# Designing a minibinder against Coenzyme PQQ synthesis D

The target is Coenzyme PQQ synthesis D from *Desulfocurvibacter africanus*.

Target sequence: MRLSKRNTVTHPQLSRKEALAYKPVISREVMTERTEAGLVRILYPIAIKPWLAGLAKRLSLKDQKSMLRTLELDAMGSTVWDWLDGHNTVHGLATKLAEHYGLHEREAEVSMSAFLRELGRRGIIGLAR

Starting binder sequence: DNLTDPALGIRLLEDLGDESQTYLLNLASGEIWTLKIERIADGKFRLTFININDKGERSTPKMVIKAKSLKEARERFKKAYREVEDDYKRRQQQ

Predicted structure:
């Protein structure tokens, strides 16, 4: 279960239909592990709040502009992760998901778009044309 | 003996003696955090920060500092924290 999401001001970003032709690329800053069950665990940097960075500096701790967060994917997300090679379009990934899990094409497209959007929000992936 | 300081927005939430203390931090920015200061070994204390009113953030940043006692760890934190908060307030006046 994910945290509730509030409506926000529309961002200058791609529509779902426009994004379908883009190719997700995993950020070079991301590291991955596998659990014993084979699930993907993503380690990715986040920005430390400025006041915490300032506090760390004044405590003579190593300068920390970011910290690593861990996100563990479920089985479906872990399978999709293996397909993110920078060459598959969002549309192609959605088609592959539908075929792999026996999903209706529209359901797979919505699910894939939501998953990739969440990874993008965290800075784990970017979209390339 | 603790970090409580209304002028800095610091209030004690839990006191476990020489092992740990937990505080509410009400920052000048309006952010509300908790801080746990706890002994993890001789001469080492961990500061754990949890933001409790940031709807988009769930990280629990942690810092480890050297201090001979919980008292010293508190004093080091308070000095650094006051400077951070003073800097924020100074920037808001520009």
């Amino acid at each position: 279960m994910r945290l509730s999401k509030r409506n926000t001001v529309t961002h200058p970003q791609l529509s779902r239909k426009e994004a379908l032709a883009y190719k997700p690329v995993i950020s070079r800053e991301v590291m991955t592990e596998r659990t014993e069950a084979g699930l993907v665990r993503i380690l990715y940097p986040i920005a430390i709040k400025p006041w915490l960075a300032g506090l760390a500096k004044r405590l003579s701790l190593k300068d920390q502009k970011s910290m690593l967060r861990t996100l563990e994917l479920d089985a479906m997300g872990s399978t999709v992760w293996d397909w993110l090679d920078g060459h598959n379009t969002v549309h192609g990934l959605a088609t592959k998901l539908a075929e792999h899990y026996g999903l209706h094409e529209r359901e797979a497209e919505v699910s894939m778009s939501a998953f990739l959007r969440e990874l993008g929000r965290r800075g784990i992936i970017g979209l390339a044309r | 003996d603790n970090l409580t300081d209304p002028a800095l927005g610091i209030r004690l939430l839990e006191d476990l003696g020489d092992e740990s203390q937990t505080y509410l931090l009400n920052l000048a920015s309006g952010e509300i955090w908790t801080l746990k200061i706890e002994r993890i070994a001789d001469g080492k204390f961990r500061l754990t920060f949890i933001n409790i009113n940031d709807k988009g953030e769930r990280s629990t940043p942690k810092m480890v500092i050297k201090a001979k006692s919980l008292k010293e760890a508190r004093e080091r934190f308070k000095k650094a924290y006051r400077e951070v908060e003073d800097d924020y307030k100074r920037r808001q006046q520009q």

Every structure and binding effect described here comes from a model's predictions, not from experiments.

## Step 1: Ala80Gln

Q: Ala80, on the binder's helix, rests against the target's Arg58 and Leu59. What does a longer, polar glutamine do here?

A: Predicted binding is essentially unchanged. Gln80 touches the same two residues, while the binder shifts and its Ile65 loses contact with target Leu61. The extra length seems tolerated but finds no new partner, so the starting sequence remains the working design.

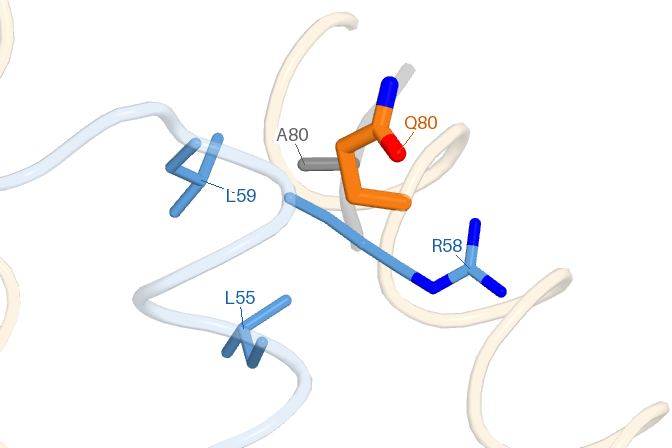
Ala80Gln beside target Leu55, Arg58 and Leu59, with the old side chain in gray, the new one in orange and target residues in blue. Only one of the repeated predictions is pictured each time, with dashes for its possible hydrogen bonds; only those that persist from model to model count as bonds in the text.

## Step 2: Phe49Leu

Q: The binder's Phe49, on its fourth strand, packs against target Trp51, Leu52 and Leu55. What happens with leucine?

A: Predicted binding is improved, and Phe49Leu joins the working design. Leu49 touches only Leu52, but the binder settles into a new position. Its Asp54 forms a salt bridge with target Arg69, its Gly56 makes a backbone hydrogen bond with Thr70, and its Glu57 meets Met67, although its Pro61 leaves Leu52. The smaller side chain may allow a better overall fit.

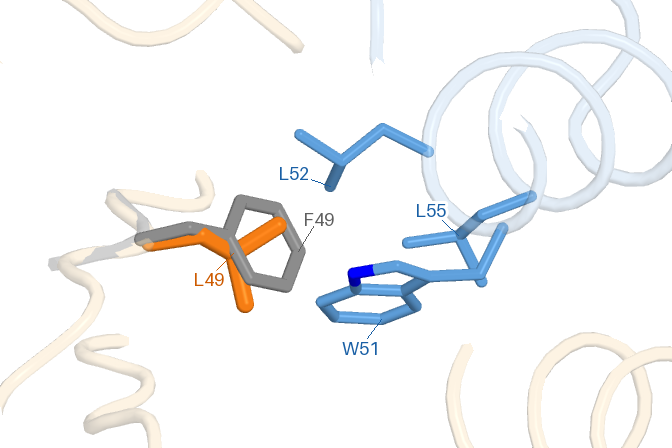
Phe49Leu near target Trp51, Leu52 and Leu55, with the old binder laid onto the new pose.

## Step 3: Trp33Phe

Q: Trp33, on the binder's third strand, lies against target Lys49, Trp51 and Leu52. How does phenylalanine compare?

A: The modelled interaction gets much weaker, and the binder can no longer be placed reliably. Tryptophan's broad double ring probably covers these three residues in a way that a single ring cannot. Trp33 stays.

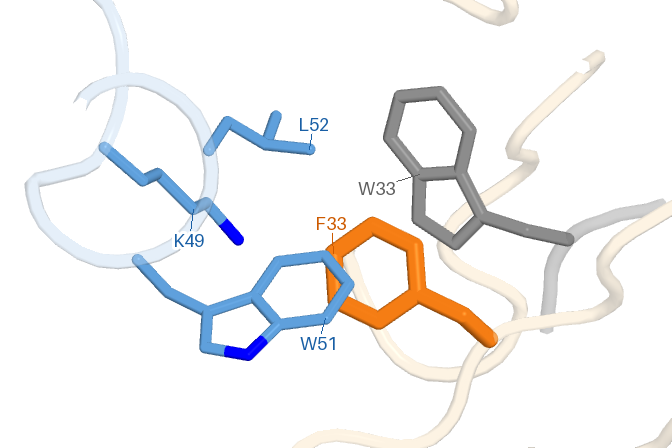
Trp33Phe with target Lys49, Trp51 and Leu52.

## Step 4: Leu27Met

Q: On the binder's second strand, Leu27 packs against target Trp51. What changes with methionine?

A: The variant underperforms in silico and is set aside. Met27 still reaches Trp51, and binder Pro61 returns to Leu52, but the binder's Leu49, Gly56 and Glu57 lose their contacts with target Leu52, Thr70 and Met67, respectively. A compact, branched leucine may seat the tryptophan better than a flexible chain does.

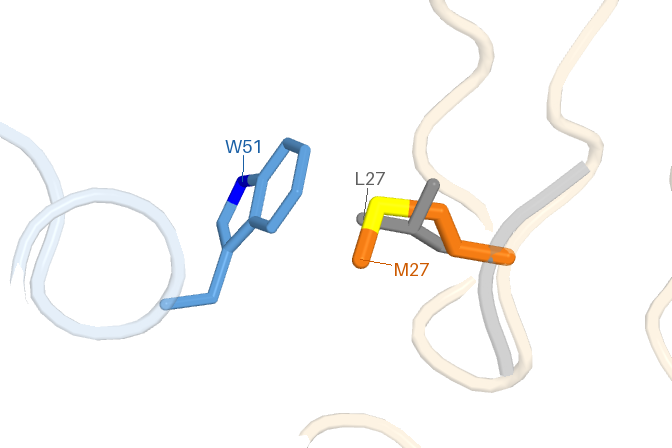
Leu27Met next to target Trp51, with the old binder superimposed on the new pose.

## Step 5: Glu31Asp

Q: The binder's Glu31, on the third strand, both packs against target Lys49 and forms a salt bridge with it. What if the acid is one carbon shorter?

A: Predicted binding is reduced, so Glu31 stays. Asp31 keeps the salt bridge but not the packing. Binder Leu25 and Pro61 pick up target Trp51 and Leu52, while the contacts with Arg69, Thr70 and Met67 gained in step 2 disappear. Reach appears to matter as well as charge.

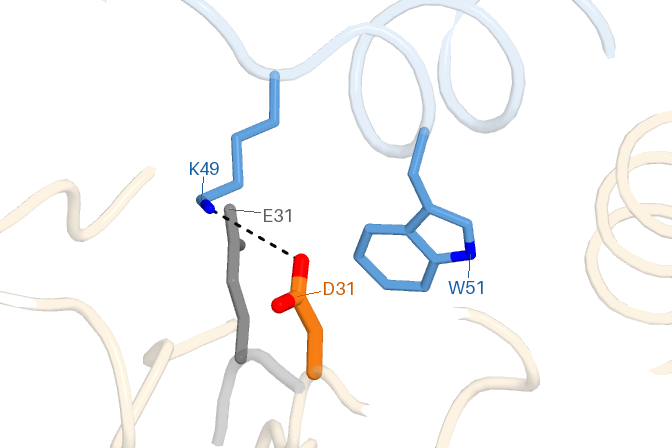
Glu31Asp with target Lys49 and Trp51.

## Step 6: Val84Met

Q: Val84, on the binder's helix, nestles among Trp51, Gly54, Leu55 and Arg58 of a target helix. How does methionine fare there?

A: The predicted effect is strongly negative, with no dependable binding arrangement. Glycine has no side chain, so the two helices can approach closely here, and methionine is probably too long for the gap. The working design keeps valine.

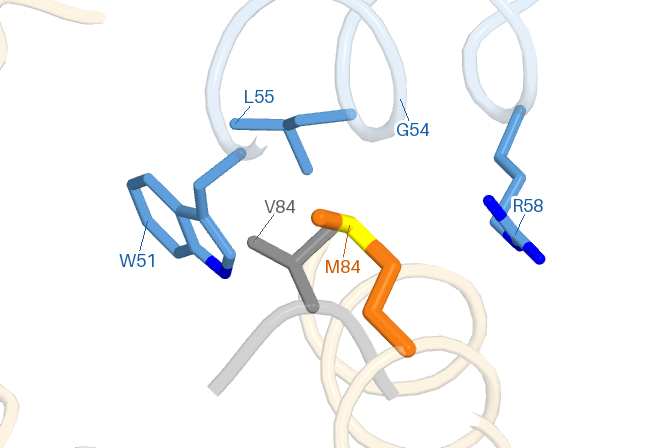
Val84Met among target Trp51, Gly54, Leu55 and Arg58.

## Step 7: Leu49Ile

Q: The binder's Leu49 touches target Leu52. What does its isomer, isoleucine, do?

A: The modelled interaction gets weaker, and leucine is retained. Ile49 touches both Trp51 and Leu52, and binder Pro61 gains Leu52 and Met67, but the three contacts from step 2 are lost. Branching nearer the backbone may alter how the binder sits. As with phenylalanine, touching more at this position does not make a better design.

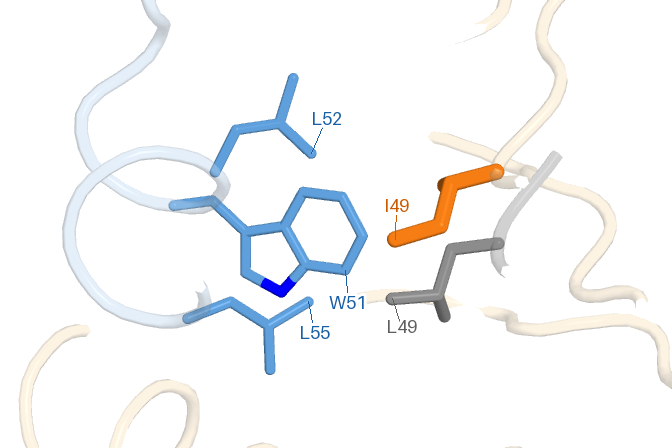
Leu49Ile near target Trp51, Leu52 and Leu55.

## Step 8: Asp54Trp

Q: Asp54, in a binder loop, pairs with target Arg69. What follows when tryptophan replaces it?

A: Predicted binding is reduced, and the substitution is dropped. Trp54 finds no lasting partner. Binder Pro61 gains Met67, but the nearby Gly56 and Glu57 contacts go, as does a salt bridge from binder Arg58 to target Glu33. The ring apparently gives up a charge pair without finding a surface to cover.

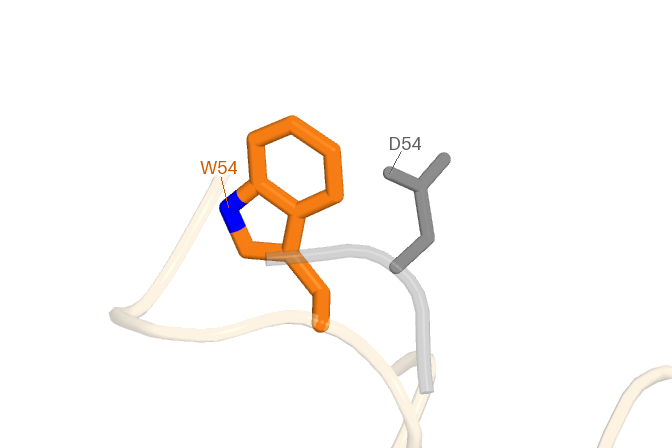
Asp54Trp, with the old binder laid onto the new pose and no target residue close enough to draw.

## Step 9: Arg76Trp

Q: From the binder's helix, Arg76 hydrogen-bonds to the backbone of target Leu59. How does tryptophan do in its place?

A: It underperforms badly in silico, leaving the complex without a trustworthy structure. Arginine offers hydrogen-bond donors at the end of a long, flexible arm, a geometry that a rigid ring probably cannot reproduce. Arg76 is kept.

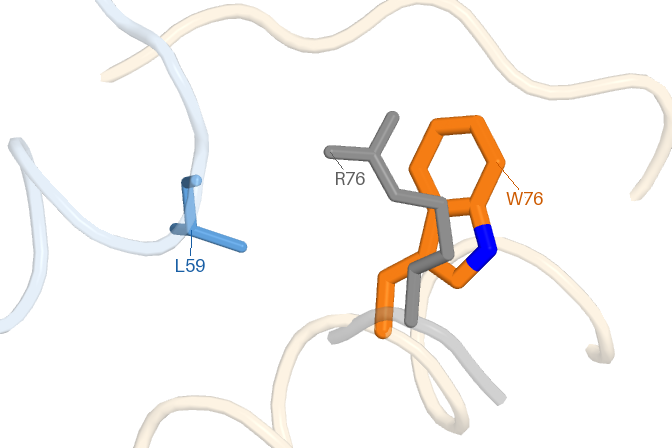
Arg76Trp beside target Leu59.

## Step 10: Glu31Ala

Q: What happens when the binder's Glu31, the partner of target Lys49, is trimmed to alanine?

A: The predicted effect is negative, and glutamate remains. Ala31 makes no consistent contact, and the binder shifts, bringing its Leu49 onto target Trp51 and losing the step 2 contacts. Binder Asp54 switches to target Lys49, but the binder's positive Arg58 also comes near that lysine. This rearrangement seems a poor replacement for the original charge pair.

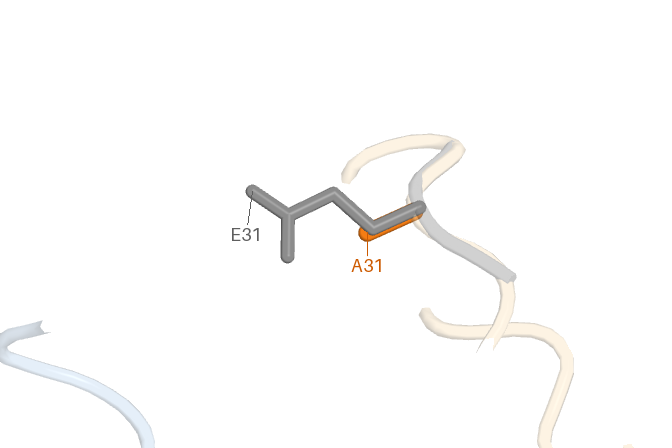
Glu31Ala, with the old binder overlaid on the new pose and no target residue near enough to show.

## Step 11: Leu27Asp

Q: The binder's Leu27 offers a hydrocarbon surface to target Trp51. What is the effect of aspartate?

A: Predicted binding is sharply reduced, and no convincing complex emerges. Burying a charge against the tryptophan is likely costly. Together with the milder loss for methionine, this suggests that the position needs hydrophobicity first and the proper shape second. Leu27 stays.

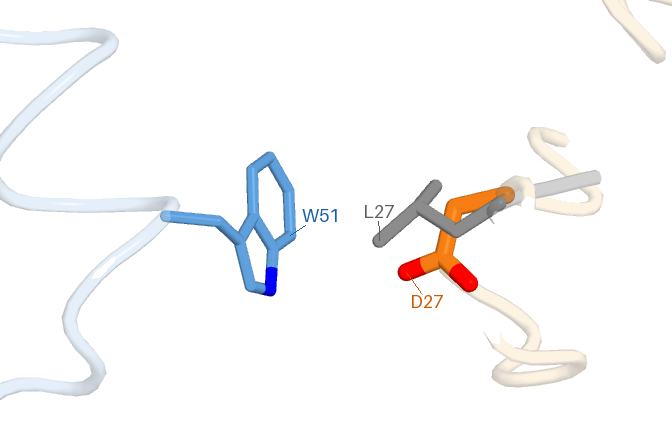
Leu27Asp next to target Trp51.

## Step 12: Asn51Phe

Q: Asn51, on the binder's fourth strand, only grazes target Lys49. What does a phenylalanine ring do here?

A: The modelled interaction becomes far weaker, so asparagine is retained. Phe51 does pack against Lys49, and binder Glu85 gains a hydrogen bond to target Trp51. However, the binder moves and the step 2 contacts vanish. The ring may force that move, though the contacts alone do not explain so large a drop.

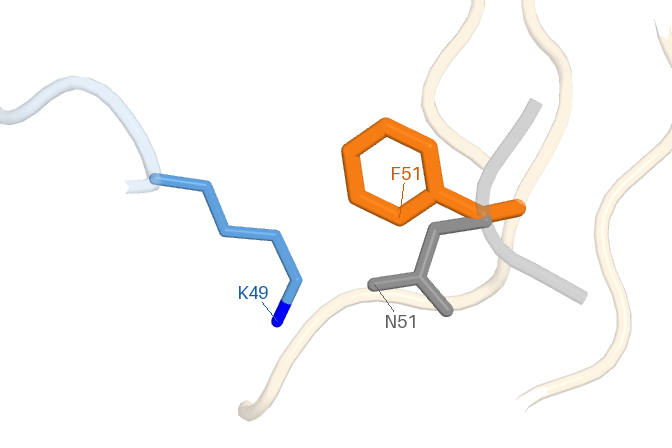
Asn51Phe with target Lys49.

## Step 13: Ala80Lys

Q: Back on the binder's helix, Ala80 sits against target Arg58 and Leu59. How does lysine behave there?

A: The predicted effect is heavily negative, and the binder's placement becomes uncertain. Since neutral glutamine was tolerated in step 1, charge is a likelier cause than size alone: lysine would put a positive group beside the target's Arg58. Alanine remains.

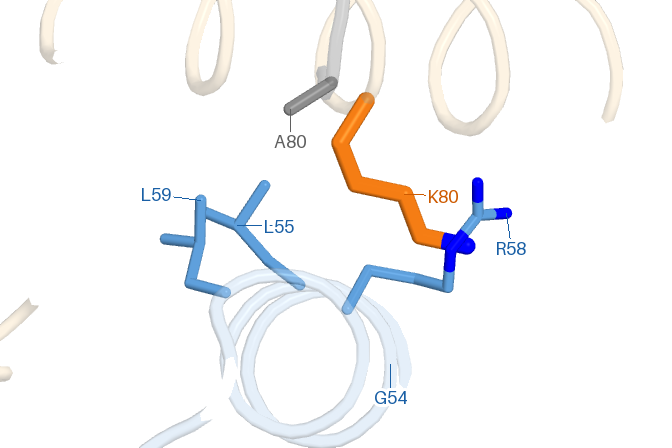
Ala80Lys near target Gly54, Leu55, Arg58 and Leu59.

## Step 14: Ser59Gln

Q: Ser59, on the binder's fifth strand, brushes target Met67 and Leu68. What changes with glutamine?

A: Predicted binding is about the same. Gln59 has equally faint contact with those two residues, so the longer polar side chain seems neither to add a grip nor to obstruct one. The working design keeps serine.

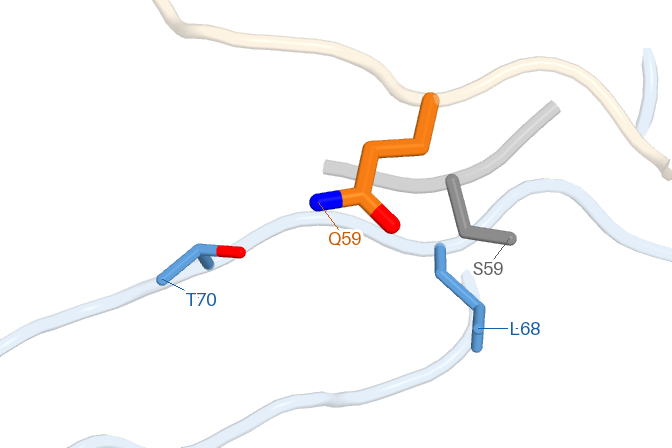
Ser59Gln alongside target Leu68 and Thr70.

## Step 15: Glu31Gln

Q: The binder's Glu31 lies along target Lys49 and pairs with its charge. What about glutamine, similar in shape but neutral?

A: This variant underperforms in silico and is not kept. Gln31 merely skims Lys49 and Trp51. Binder Asp54 turns to Lys49 and binder Pro61 regains Leu52, while the step 2 contacts are lost. Taken together, aspartate, alanine and glutamine suggest that this site needs both glutamate's length and its charge.

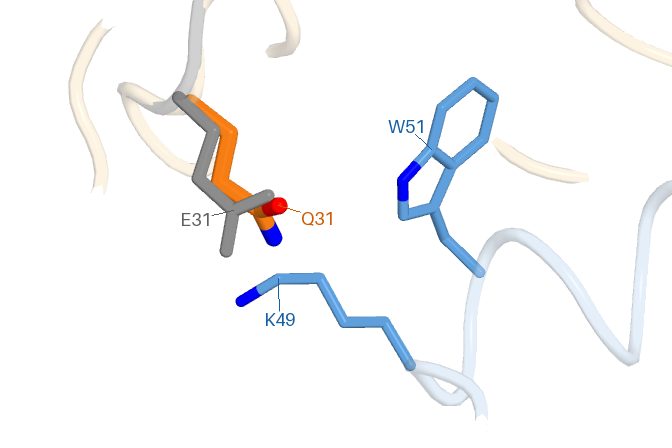
Glu31Gln near target Lys49 and Trp51, with the old binder laid onto the new pose.

## Step 16: Met63Phe

Q: Met63, on the binder's fifth strand, packs against target Leu52, Leu55 and Leu61. How does phenylalanine compare?

A: The modelled interaction gets much stronger, and Met63Phe enters the working design. Phe63 contacts Leu52, Ala56 and Leu61, and its flat, rigid ring probably fills this hydrophobic patch better. Binder Leu49 now reaches target Trp51, while binder Glu57 hydrogen-bonds to Tyr44 and packs against Arg69. The three step 2 contacts disappear here too, so they are evidently not essential.

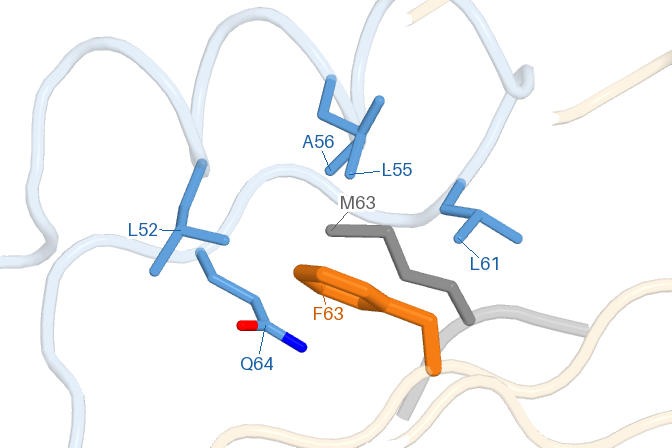
Met63Phe among target Leu52, Leu55, Ala56, Leu61 and Gln64.

## Step 17: Pro61Lys

Q: On the same binder strand, Pro61 now touches target Leu52 and Met67. What does lysine do here?

A: Predicted binding is improved, and the substitution is carried forward. Lys61 packs against target Ile48, Leu52, Gln64 and Met67, and hydrogen-bonds to Gln64 and the backbone of Ser66. Its long carbon chain and polar tip seem well matched to this mixed surface.

Elsewhere, binder Trp33 gains Met67, and binder Glu57 and Ser59 engage Arg69 through a salt bridge and a hydrogen bond, respectively. Glu57 lets go of Tyr44, and binder Arg76 stops packing against Leu59.

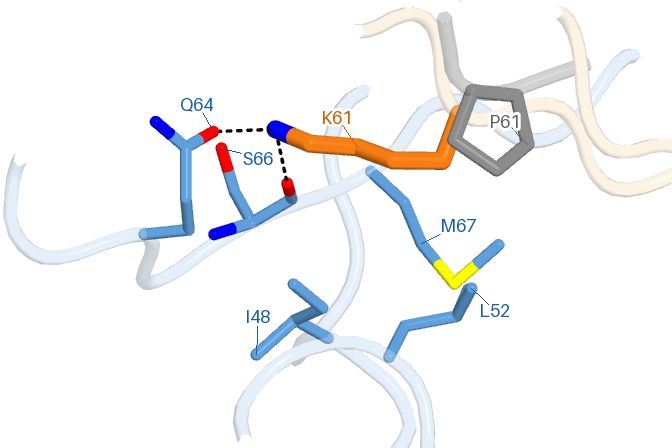
Pro61Lys with target Ile48, Leu52, Gln64, Ser66 and Met67.

## The resulting design

The best design overall carries Phe49Leu + Met63Phe + Pro61Lys. It far outperforms the starting binder in silico, and its interface is predicted with confidence.

Final binder sequence: DNLTDPALGIRLLEDLGDESQTYLLNLASGEIWTLKIERIADGKFRLTLININDKGERSTKKFVIKAKSLKEARERFKKAYREVEDDYKRRQQQ

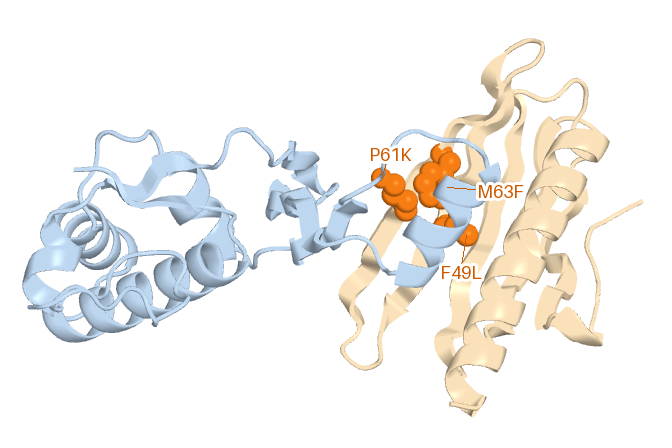
The whole final complex, with the target in pale blue, the binder in pale orange and the side chains that differ from the start as orange spheres.

## What this target wants from a binder

The predictions favor a closely fitted hydrophobic cover for the target's Trp51, Leu52, Leu55 and Leu61. On the binder, that means leucine at 27 and 49, tryptophan at 33, phenylalanine at 63 and a compact valine at 84. The binder's Ile65, Phe77 and Tyr81 also contribute contacts, though they were never varied.

Around this core, the models prefer polar side chains with suitable reach: binder Glu31 for target Lys49, Arg76 for the backbone of target Leu59, and Lys61 for target Gln64 and Ser66. In the final model, binder Glu83 and Asp87 pair with target Arg58, and binder Glu57 with Arg69. The binder's Arg58 and Thr60 also form backbone hydrogen bonds with Thr70 and Leu68 on a target strand.

The predictions argue against placing an acid at binder position 27 or a positive charge at 80, shrinking the ring at 33, lengthening 84, and shortening or neutralizing 31. They also disfavor large aromatics at 51, 54 and 76. Glutamine at 59 or 80 is tolerated but brings no predicted gain.